# Fitting a nanobody to a DUF1653 protein

The nanobody studied here covers a patch of β-strands and neighbouring loops, where small hydrophobic side chains lie among polar and charged ones. This surface belongs to the target, a DUF1653 domain-containing protein from unclassified Acidobacteriota.

Target sequence: MAVKKILLGQVWRKDNTNDTYLVTKVYNEVFSTFAMLRKTQGEEVLRVKVEKQGDLSFLRGFTYTQDEQQSF

Starting nanobody: QVQLVESGGGLVQAGGSLRLSCAASGFTGRIVIMGWYRQAPGKQRELVAAILSDGDTVYADFVEGRFTISRGNAKNTVYLQMNSLSVEDTAVYYCATLARDRGSRTYSYWGQGTQVTVSS

The predicted pose of the binder on its target:
């Protein structure tokens, strides 16, 4: 759900959907940090504020998808 | 079984080139993204380059035009051409995919990694 830092290349799933988004840019404004999310299938691009939860960060309305996975 | 097999890593002198390859197999669904990530000791894993199913590409800023991701003629194969390497590029390079199964669930898969070491 939350990660240490929002980074370029992370993939997040929009909550209550099967739509996934790639973080293509992370940038700071005066009081805020934003992530640009590009839909992985299609051309939608979203600008999402980076939220803090203690030491961790998250994108409200999205769930991080790149936790531990196995290849067999 | 899903398998990601990386190859092409090794020792190279600064200024040199390497080409990494990743063959993905065993997927029953659709690969949405293939990409390369790297991790140096004591650092977080970071994106190097990714290619989406429509062919669009994304590069990390530190790449600075030195690396090129491309898809092979065989489906589910991806390459990373790495030119003008420097010591800061030393890391384990991981192939990664994001795939969607027939039930519309999404899974991420990672290879075991290939070591790239750049000497001065």
């Amino acid at each position: 759900m939350a990660v240490k830092k929002i980074l370029l290349g992370q993939v997040w799933r929009k909550d209550n959907t099967n739509d996934t988004y790639l973080v293509t840019k992370v940038y700071n404004e005066v009081f805020s940090t934003f992530a640009m999310l590009r839909k992985t299938q299609g051309e939608e691009v979203l600008r999402v504020k980076v939220e803090k939860q203690g030491d961790l960060s998250f994108l409200r309305g999205f769930t991080y998808t790149q936790d531990e996975q196995q290849s067999f | 079984q899903v398998q990601l097999v990386e190859s092409g890593g090794g020792l190279v002198q600064a200024g040199g080139s390497l080409r990494l390859s990743c063959a993905a197999s065993g997927f029953t669904g659709r690969i949405v993204i293939m990409g390369w990530y790297r991790q140096a000791p004591g650092k977080q894993r970071e994106l190097v380059a990714a290619i989406l199913s429509d062919g669009d590409t994304v590069y990390a800023d530190f790449v600075e035009g030195r690396f090129t991701i491309s898809r092979g003629n065989a489906k589910n194969t991806v390459y990373l051409q790495m030119n003008s390497l420097s010591v800061e590029d030393t890391a384990v390079y991981y192939c990664a995919t994001l795939a969607r199964d027939r039930g519309s669930r999404t899974y991420s898969y990672w290879g075991q990694g290939t070591q790239v070491t750049v000497s001065s």

All structures and binding effects described here come from computation, not measurement. Residues are numbered sequentially along each chain, without an antibody numbering scheme. Every substitution is made in the binder, starting from the best design so far; CDR1, CDR2 and CDR3 are its three recognition loops.

## Thr97Val

Problem: Is the Thr97Val variant predicted to be a poorer binder than the starting design?

Solution: No, a roughly equivalent one. Neither side chain makes lasting contact with the target from this CDR3 position, which may be why replacing a hydroxyl with a methyl matters little. The starting design stays.

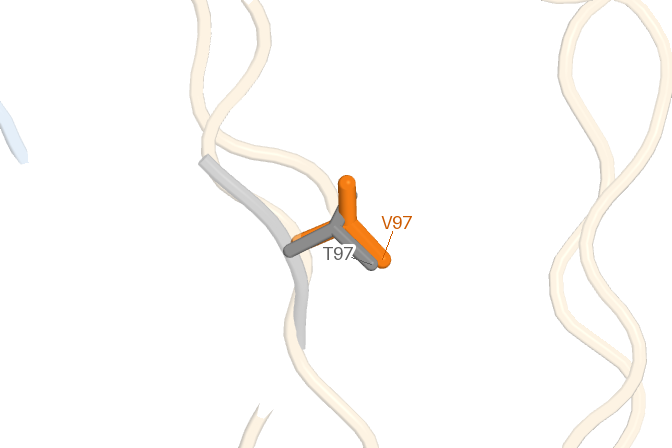
Thr97Val, with no target residue near enough to draw; close-ups show old side chains in gray, new ones in orange and target residues in blue. Dashes in these pictures mark polar contacts in a single prediction; the discussion ignores those that don't recur across predictions.

## Ile33Ser, Asp56Gln, Leu98Thr and Ser104Tyr

Problem: Consider Ile33Ser, Asp56Gln, Leu98Thr and Ser104Tyr together. Do they raise, lower or preserve predicted binding?

Solution: They lower it and are dropped. Beforehand, binder Ile33 rests against target Leu22 and Thr40, Asp56 forms a salt bridge with target Arg38, Leu98 covers target Val11 and Thr20, and Ser104 meets target Asn18. The variant cannot be placed reliably. Lost hydrophobic contact is a plausible cause, but no single substitution can be blamed.

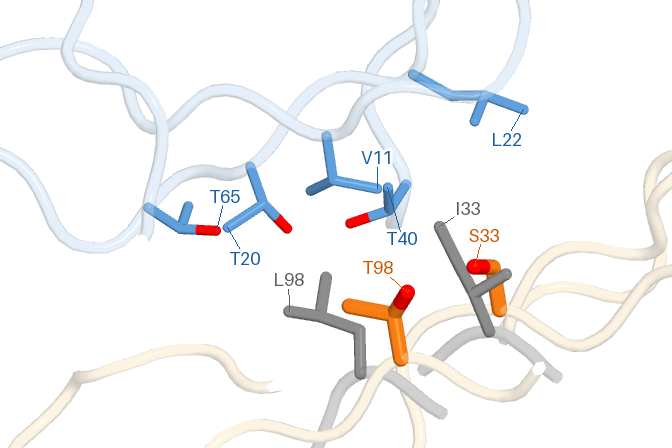
Leu98Thr and Ile33Ser with target Val11, Thr20, Leu22 and Thr40.

## Asp56Gln, Leu98Thr, Ser108Asn and Tyr109Thr

Problem: With Asp56Gln, Leu98Thr, Ser108Asn and Tyr109Thr, is the nanobody a stronger or weaker predicted binder?

Solution: Neither, about on par, so the starting design remains. Binder Gln56 holds target Arg38 by a hydrogen bond in place of the salt bridge, Thr98 only grazes target Val11, and Asn108 retains a hydrogen bond to the target's Thr65 backbone. Binder position 109 loses only marginal contacts. Since the first two substitutions are tolerated here, suspicion for the previous loss shifts toward Ile33Ser or Ser104Tyr.

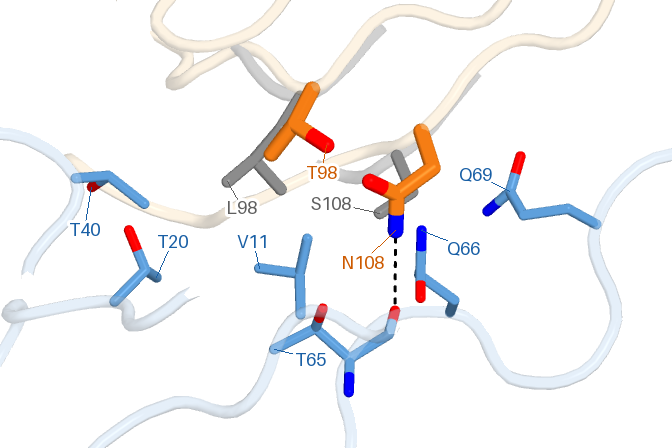
Ser108Asn and Leu98Thr with target Val11, Thr20, Thr65 and Gln66.

## Arg30Lys

Problem: Is the Arg30Lys variant expected to be a poorer binder than the best design so far?

Solution: No, a comparable one, and it is not kept. Both positively charged side chains merely brush target Gln41 from CDR1, so little seems to be at stake.

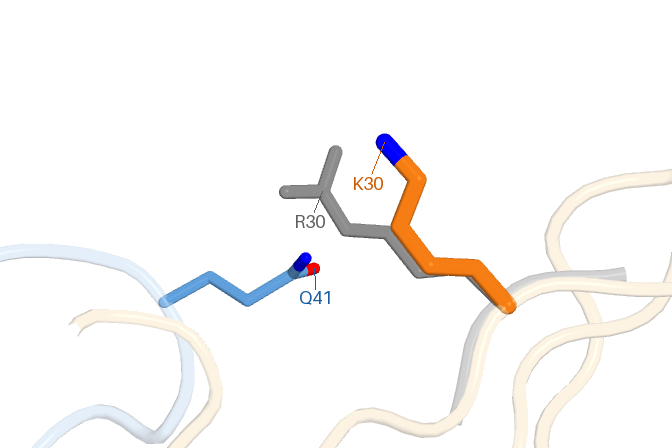
Arg30Lys beside target Gln41.

## Leu52Phe

Problem: Consider Leu52Phe. Does it raise, lower or preserve modelled binding?

Solution: It raises it, giving a new best design so far. Leucine at this CDR2 position lies against target Arg38, while phenylalanine also reaches target Leu22. A broad, flat ring probably suits the spot because it can span both the arginine and its hydrophobic neighbour.

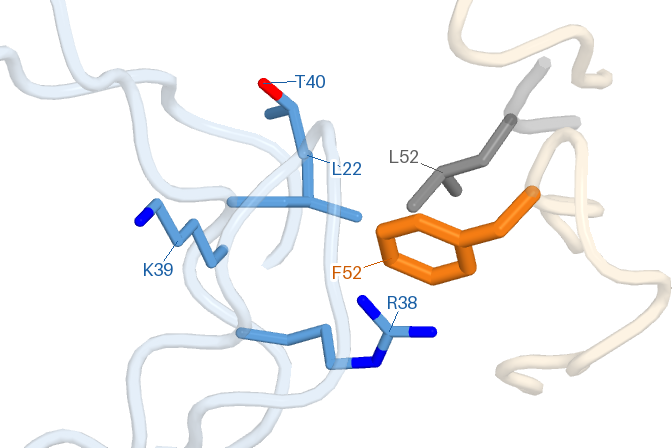
Leu52Phe with target Leu22, Arg38, Lys39 and Thr40.

## Thr97Val alongside Phe52

Problem: With binder Phe52 in place, is the Thr97Val variant a stronger or weaker predicted binder?

Solution: Neither, about level. The position still has no persistent partner on the target, and threonine stays.

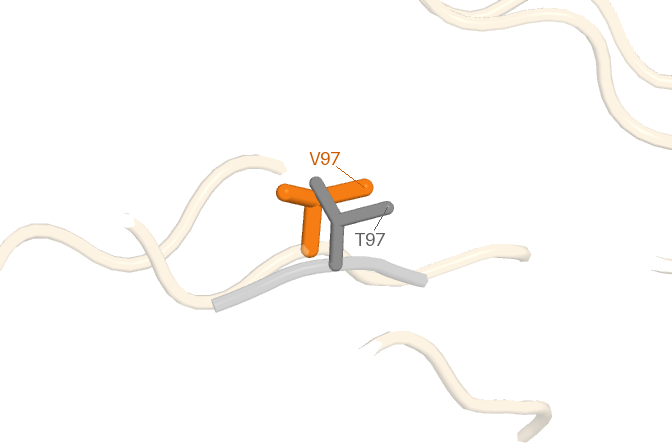
Thr97Val, with no target residue within drawing range.

## Arg30Asn, Val32Lys, Asp56Trp and Val58Leu

Problem: Do Arg30Asn, Val32Lys, Asp56Trp and Val58Leu make a poorer predicted binder than the best design so far?

Solution: No, a similar one, which is set aside. In CDR2, Trp56 gives up the salt bridge but leans on target Thr24 and Arg38, and Leu58 extends to target Leu8. In CDR1, Asn30 and Lys32 make little or no contact. Gains in one loop may offset losses elsewhere.

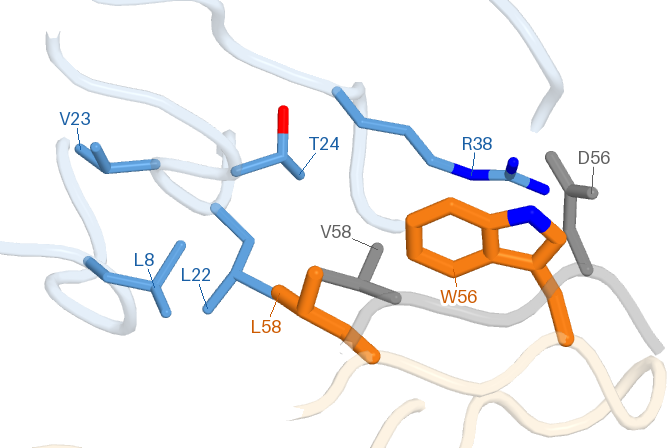
Val58Leu and Asp56Trp with target Leu8, Leu22, Thr24 and Arg38.

## Val32Leu, Val58Phe, Ser104Gly and Tyr107Arg

Problem: Consider Val32Leu, Val58Phe, Ser104Gly and Tyr107Arg. Do they raise, lower or preserve computed binding?

Solution: They roughly preserve it and are not adopted. Binder Leu32 adds contact with target Thr40, while Phe58 meets target Thr24 just as valine does. In CDR3, Gly104 scarcely reaches target Asn18, and position 107 remains unengaged. A larger side chain does not always find more partners.

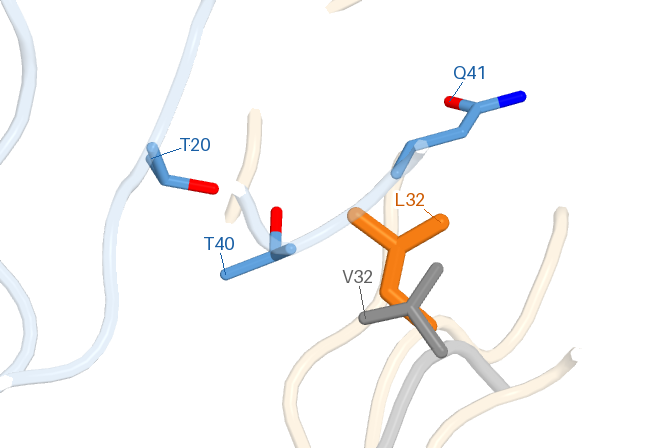
Val32Leu with target Thr20, Thr40 and Gln41.

## Ala50Tyr

Problem: Is the Ala50Tyr variant predicted to bind more strongly or more weakly than the best design so far?

Solution: Far more weakly, so alanine stays. This small CDR2 residue just skims target Leu22, and with tyrosine no dependable complex emerges. The likely explanation is crowding: a light contact need not mean there is room for a ring.

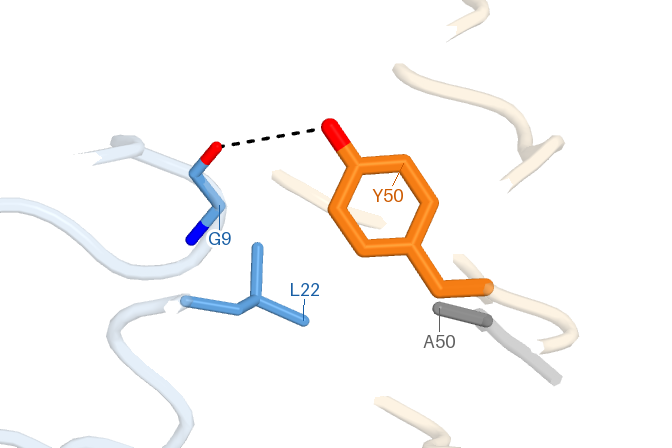
Ala50Tyr with target Gly9 and Leu22.

## Ser104Asp

Problem: Is the Ser104Asp variant modelled as a poorer binder?

Solution: No, an essentially equivalent one, and it is not retained. Serine in CDR3 sits against target Asn18, whereas aspartate hardly reaches it, suggesting that the serine's contact contributes little.

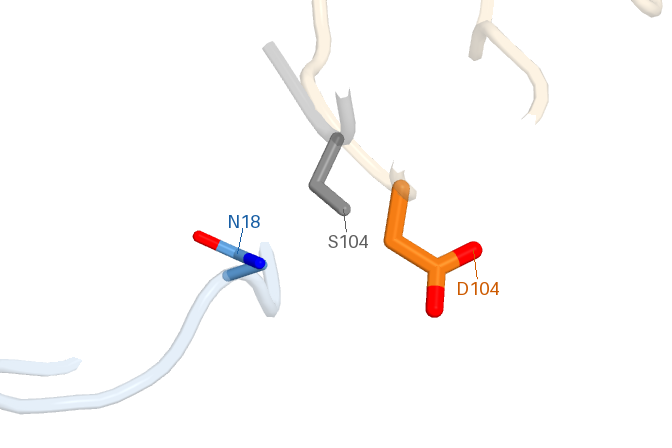
Ser104Asp beside target Asn18.

## Phe52Pro

Problem: Consider Phe52Pro. Does it raise, lower or preserve predicted binding?

Solution: It lowers it, and phenylalanine stays. The aromatic ring covers target Leu22 and Arg38, while the proline variant's placement is uncertain. Proline probably lacks the reach to span those residues, and its constrained backbone may also distort CDR2.

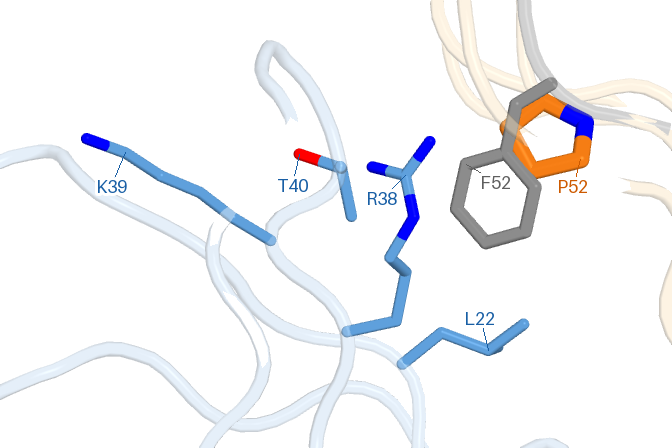
Phe52Pro laid onto the earlier design's pose, with target Leu22, Arg38, Lys39 and Thr40.

## Phe52Trp, Thr97Val, Arg100Tyr and Ser104Tyr

Problem: Do Phe52Trp, Thr97Val, Arg100Tyr and Ser104Tyr give a stronger or weaker predicted binder than the best design so far?

Solution: Stronger, and all four carry forward. Binder Trp52 keeps the contacts with target Leu22 and Arg38 and adds a hydrogen bond to the target's Thr40 backbone; unlike phenylalanine, tryptophan has a ring NH to donate. Binder Tyr100 engages target Gln41 as arginine does, but without the bond to the target's Asn18 backbone. Binder Tyr104 rests on that asparagine, and Val97 stays out of contact.

Nearby, binder Arg105 gains contacts with target Arg13 and Asn18. This design alone cannot divide the credit, though its tolerance of Tyr104 makes Ile33Ser the likelier culprit earlier.

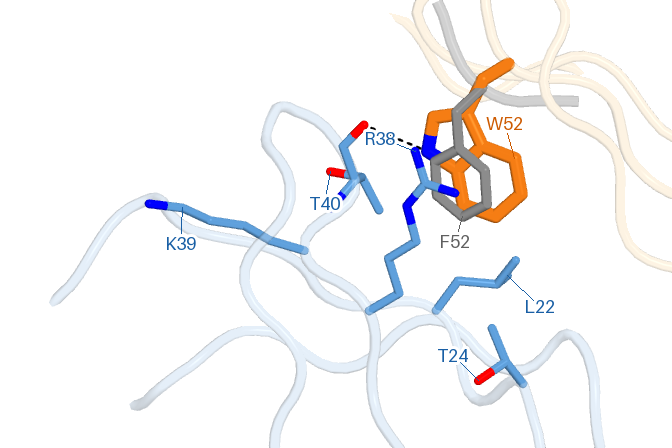
Phe52Trp with target Leu22, Thr24, Arg38, Lys39 and Thr40.

## Trp52Gln, Asp56Glu, Arg105Glu and Thr106Glu

Problem: Is the variant with Trp52Gln, Asp56Glu, Arg105Glu and Thr106Glu expected to be a poorer binder?

Solution: Yes, far poorer, and it is discarded. The substitutions affect two areas: CDR2's hold around target Arg38, and CDR3's hydrogen bonds to target Arg13, Asn18 and Thr20. With four changes and no trustworthy bound arrangement, their separate effects are unknown.

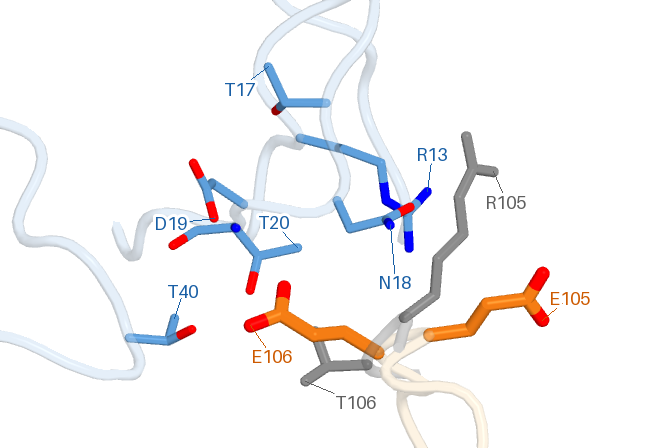
Arg105Glu and Thr106Glu laid onto the earlier design's pose, with target Arg13, Asn18, Asp19 and Thr20.

## Arg30Gln

Problem: Consider Arg30Gln. Does it raise, lower or preserve modelled binding?

Solution: It roughly preserves it, and arginine stays. In the best design so far, binder Arg30 hydrogen-bonds to target Gln41. Glutamine does the same, so the charge appears dispensable.

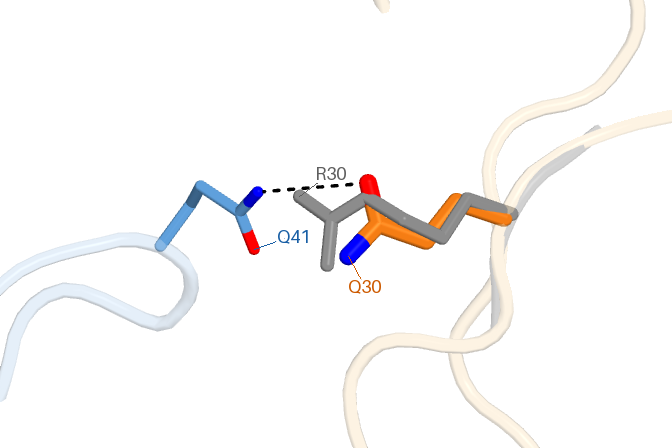
Arg30Gln beside target Gln41.

## Tyr100Lys

Problem: Is the Tyr100Lys variant a stronger or weaker predicted binder?

Solution: Weaker, so tyrosine remains. Both residues lie against target Gln41 and hydrogen-bond to it, so the local contacts do not explain the difference. However, binder Arg105 loses its contact with target Arg13 and its hydrogen bond to target Asn18. Tyrosine may help hold CDR3 in shape.

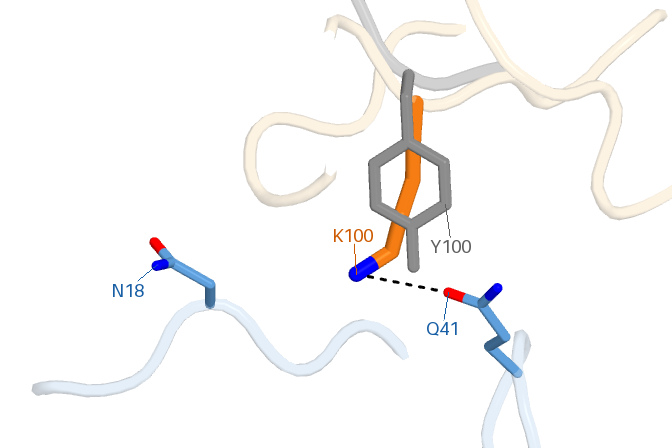
Tyr100Lys with target Asn18 and Gln41.

## Arg105Glu

Problem: Is the Arg105Glu variant computed to be a poorer binder than the best design so far?

Solution: Yes, much poorer, and arginine is kept. Binder Arg105 lies close to target Arg13, so reversing its charge might look attractive. Yet arginine fits against both Arg13 and target Asn18, hydrogen-bonding to the latter, while glutamate only grazes Asn18. Binder Thr106 also loses its backbone hydrogen bond to Arg13. These contacts apparently outweigh the repulsion between like charges.

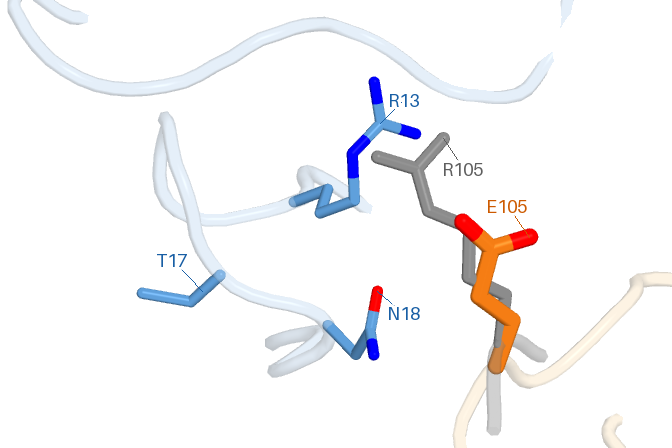
Arg105Glu with target Arg13, Thr17 and Asn18.

## Leu98Gln

Problem: Consider Leu98Gln. Does it raise, lower or preserve predicted binding?

Solution: It raises it and carries forward. In the preceding best design, this CDR3 leucine contacts target Thr40; glutamine meets target Val11 instead. Binder Ile33 regains target Leu22, while Trp52 adds target Thr24 and moves its hydrogen bond to the target's Lys39 backbone. Glutamine shows no hydrogen bond of its own to the target, so the benefit may come from the surrounding interface settling differently.

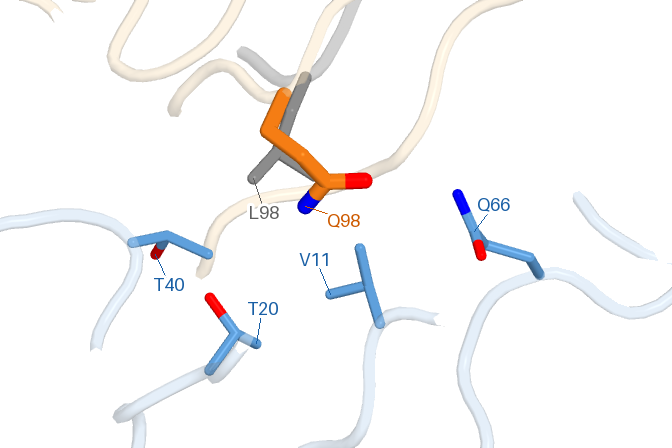
Leu98Gln with target Val11, Thr20, Thr40 and Gln66.

## Trp52Phe

Problem: Is the Trp52Phe variant a stronger or weaker predicted binder than the best design so far?

Solution: Weaker, so tryptophan stays. Phenylalanine retains target Leu22 and Arg38 but loses target Thr24, Thr40 and the hydrogen bond to the Lys39 backbone. This comparison isolates tryptophan's advantage, which probably comes from its wider ring and its hydrogen-bond donor.

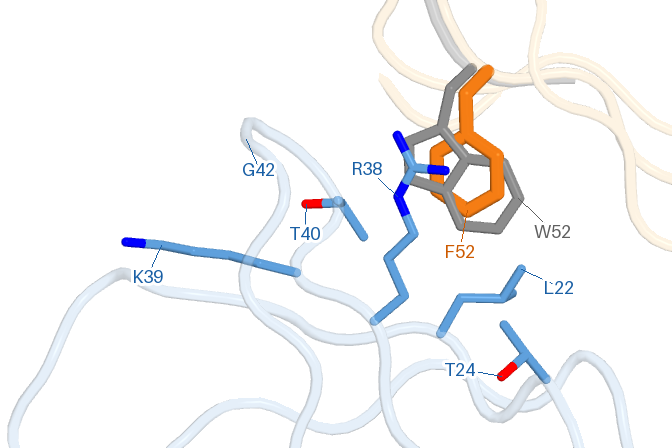
Trp52Phe with target Leu22, Thr24, Arg38, Lys39 and Thr40.

## What this target wants from a binder

The best design overall is the Leu98Gln variant, which also differs from the start by Leu52Trp, Thr97Val, Arg100Tyr and Ser104Tyr. It is predicted to bind far better than the starting design, with moderate confidence in the modelled interface.

Its sequence: QVQLVESGGGLVQAGGSLRLSCAASGFTGRIVIMGWYRQAPGKQRELVAAIWSDGDTVYADFVEGRFTISRGNAKNTVYLQMNSLSVEDTAVYYCAVQAYDRGYRTYSYWGQGTQVTVSS

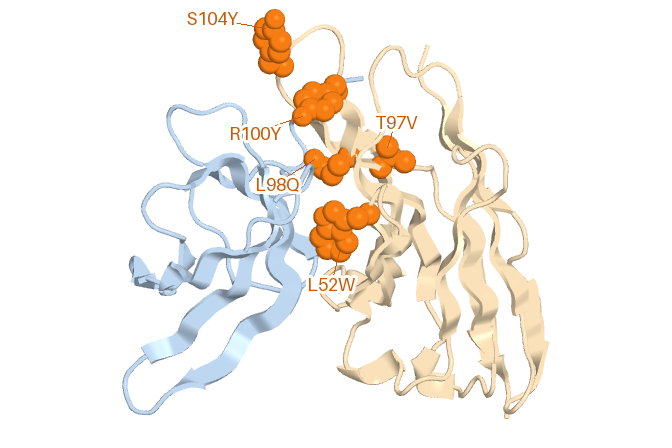
The whole final complex, with the target in pale blue, the binder in pale orange and side chains that differ from the start as orange spheres.

In CDR2, the predictions favor a large aromatic at position 52, preferably tryptophan, covering target Leu22, Thr24 and Arg38 and bonding to the nearby backbone. Binder Asp54 and Asp56 form salt bridges with Arg38, although designs with glutamine or tryptophan at 56 can hold level.

In CDR3, they favor glutamine over leucine at 98, near target Val11, and tyrosine over lysine at 100, against target Gln41. They strongly favor arginine over glutamate at 105, which works with binder Thr106 to engage target Arg13, Asn18 and Thr20. Binder Ile33 supplies hydrophobic contact that seems worth keeping, and framework Tyr37 and Leu47 cover the region around target Gly9. Binder positions 30, 97 and 104 appear permissive.

The predictions argue against a bulky ring at binder position 50, proline at 52, and a charge reversal at 105 based only on the neighbouring target arginine.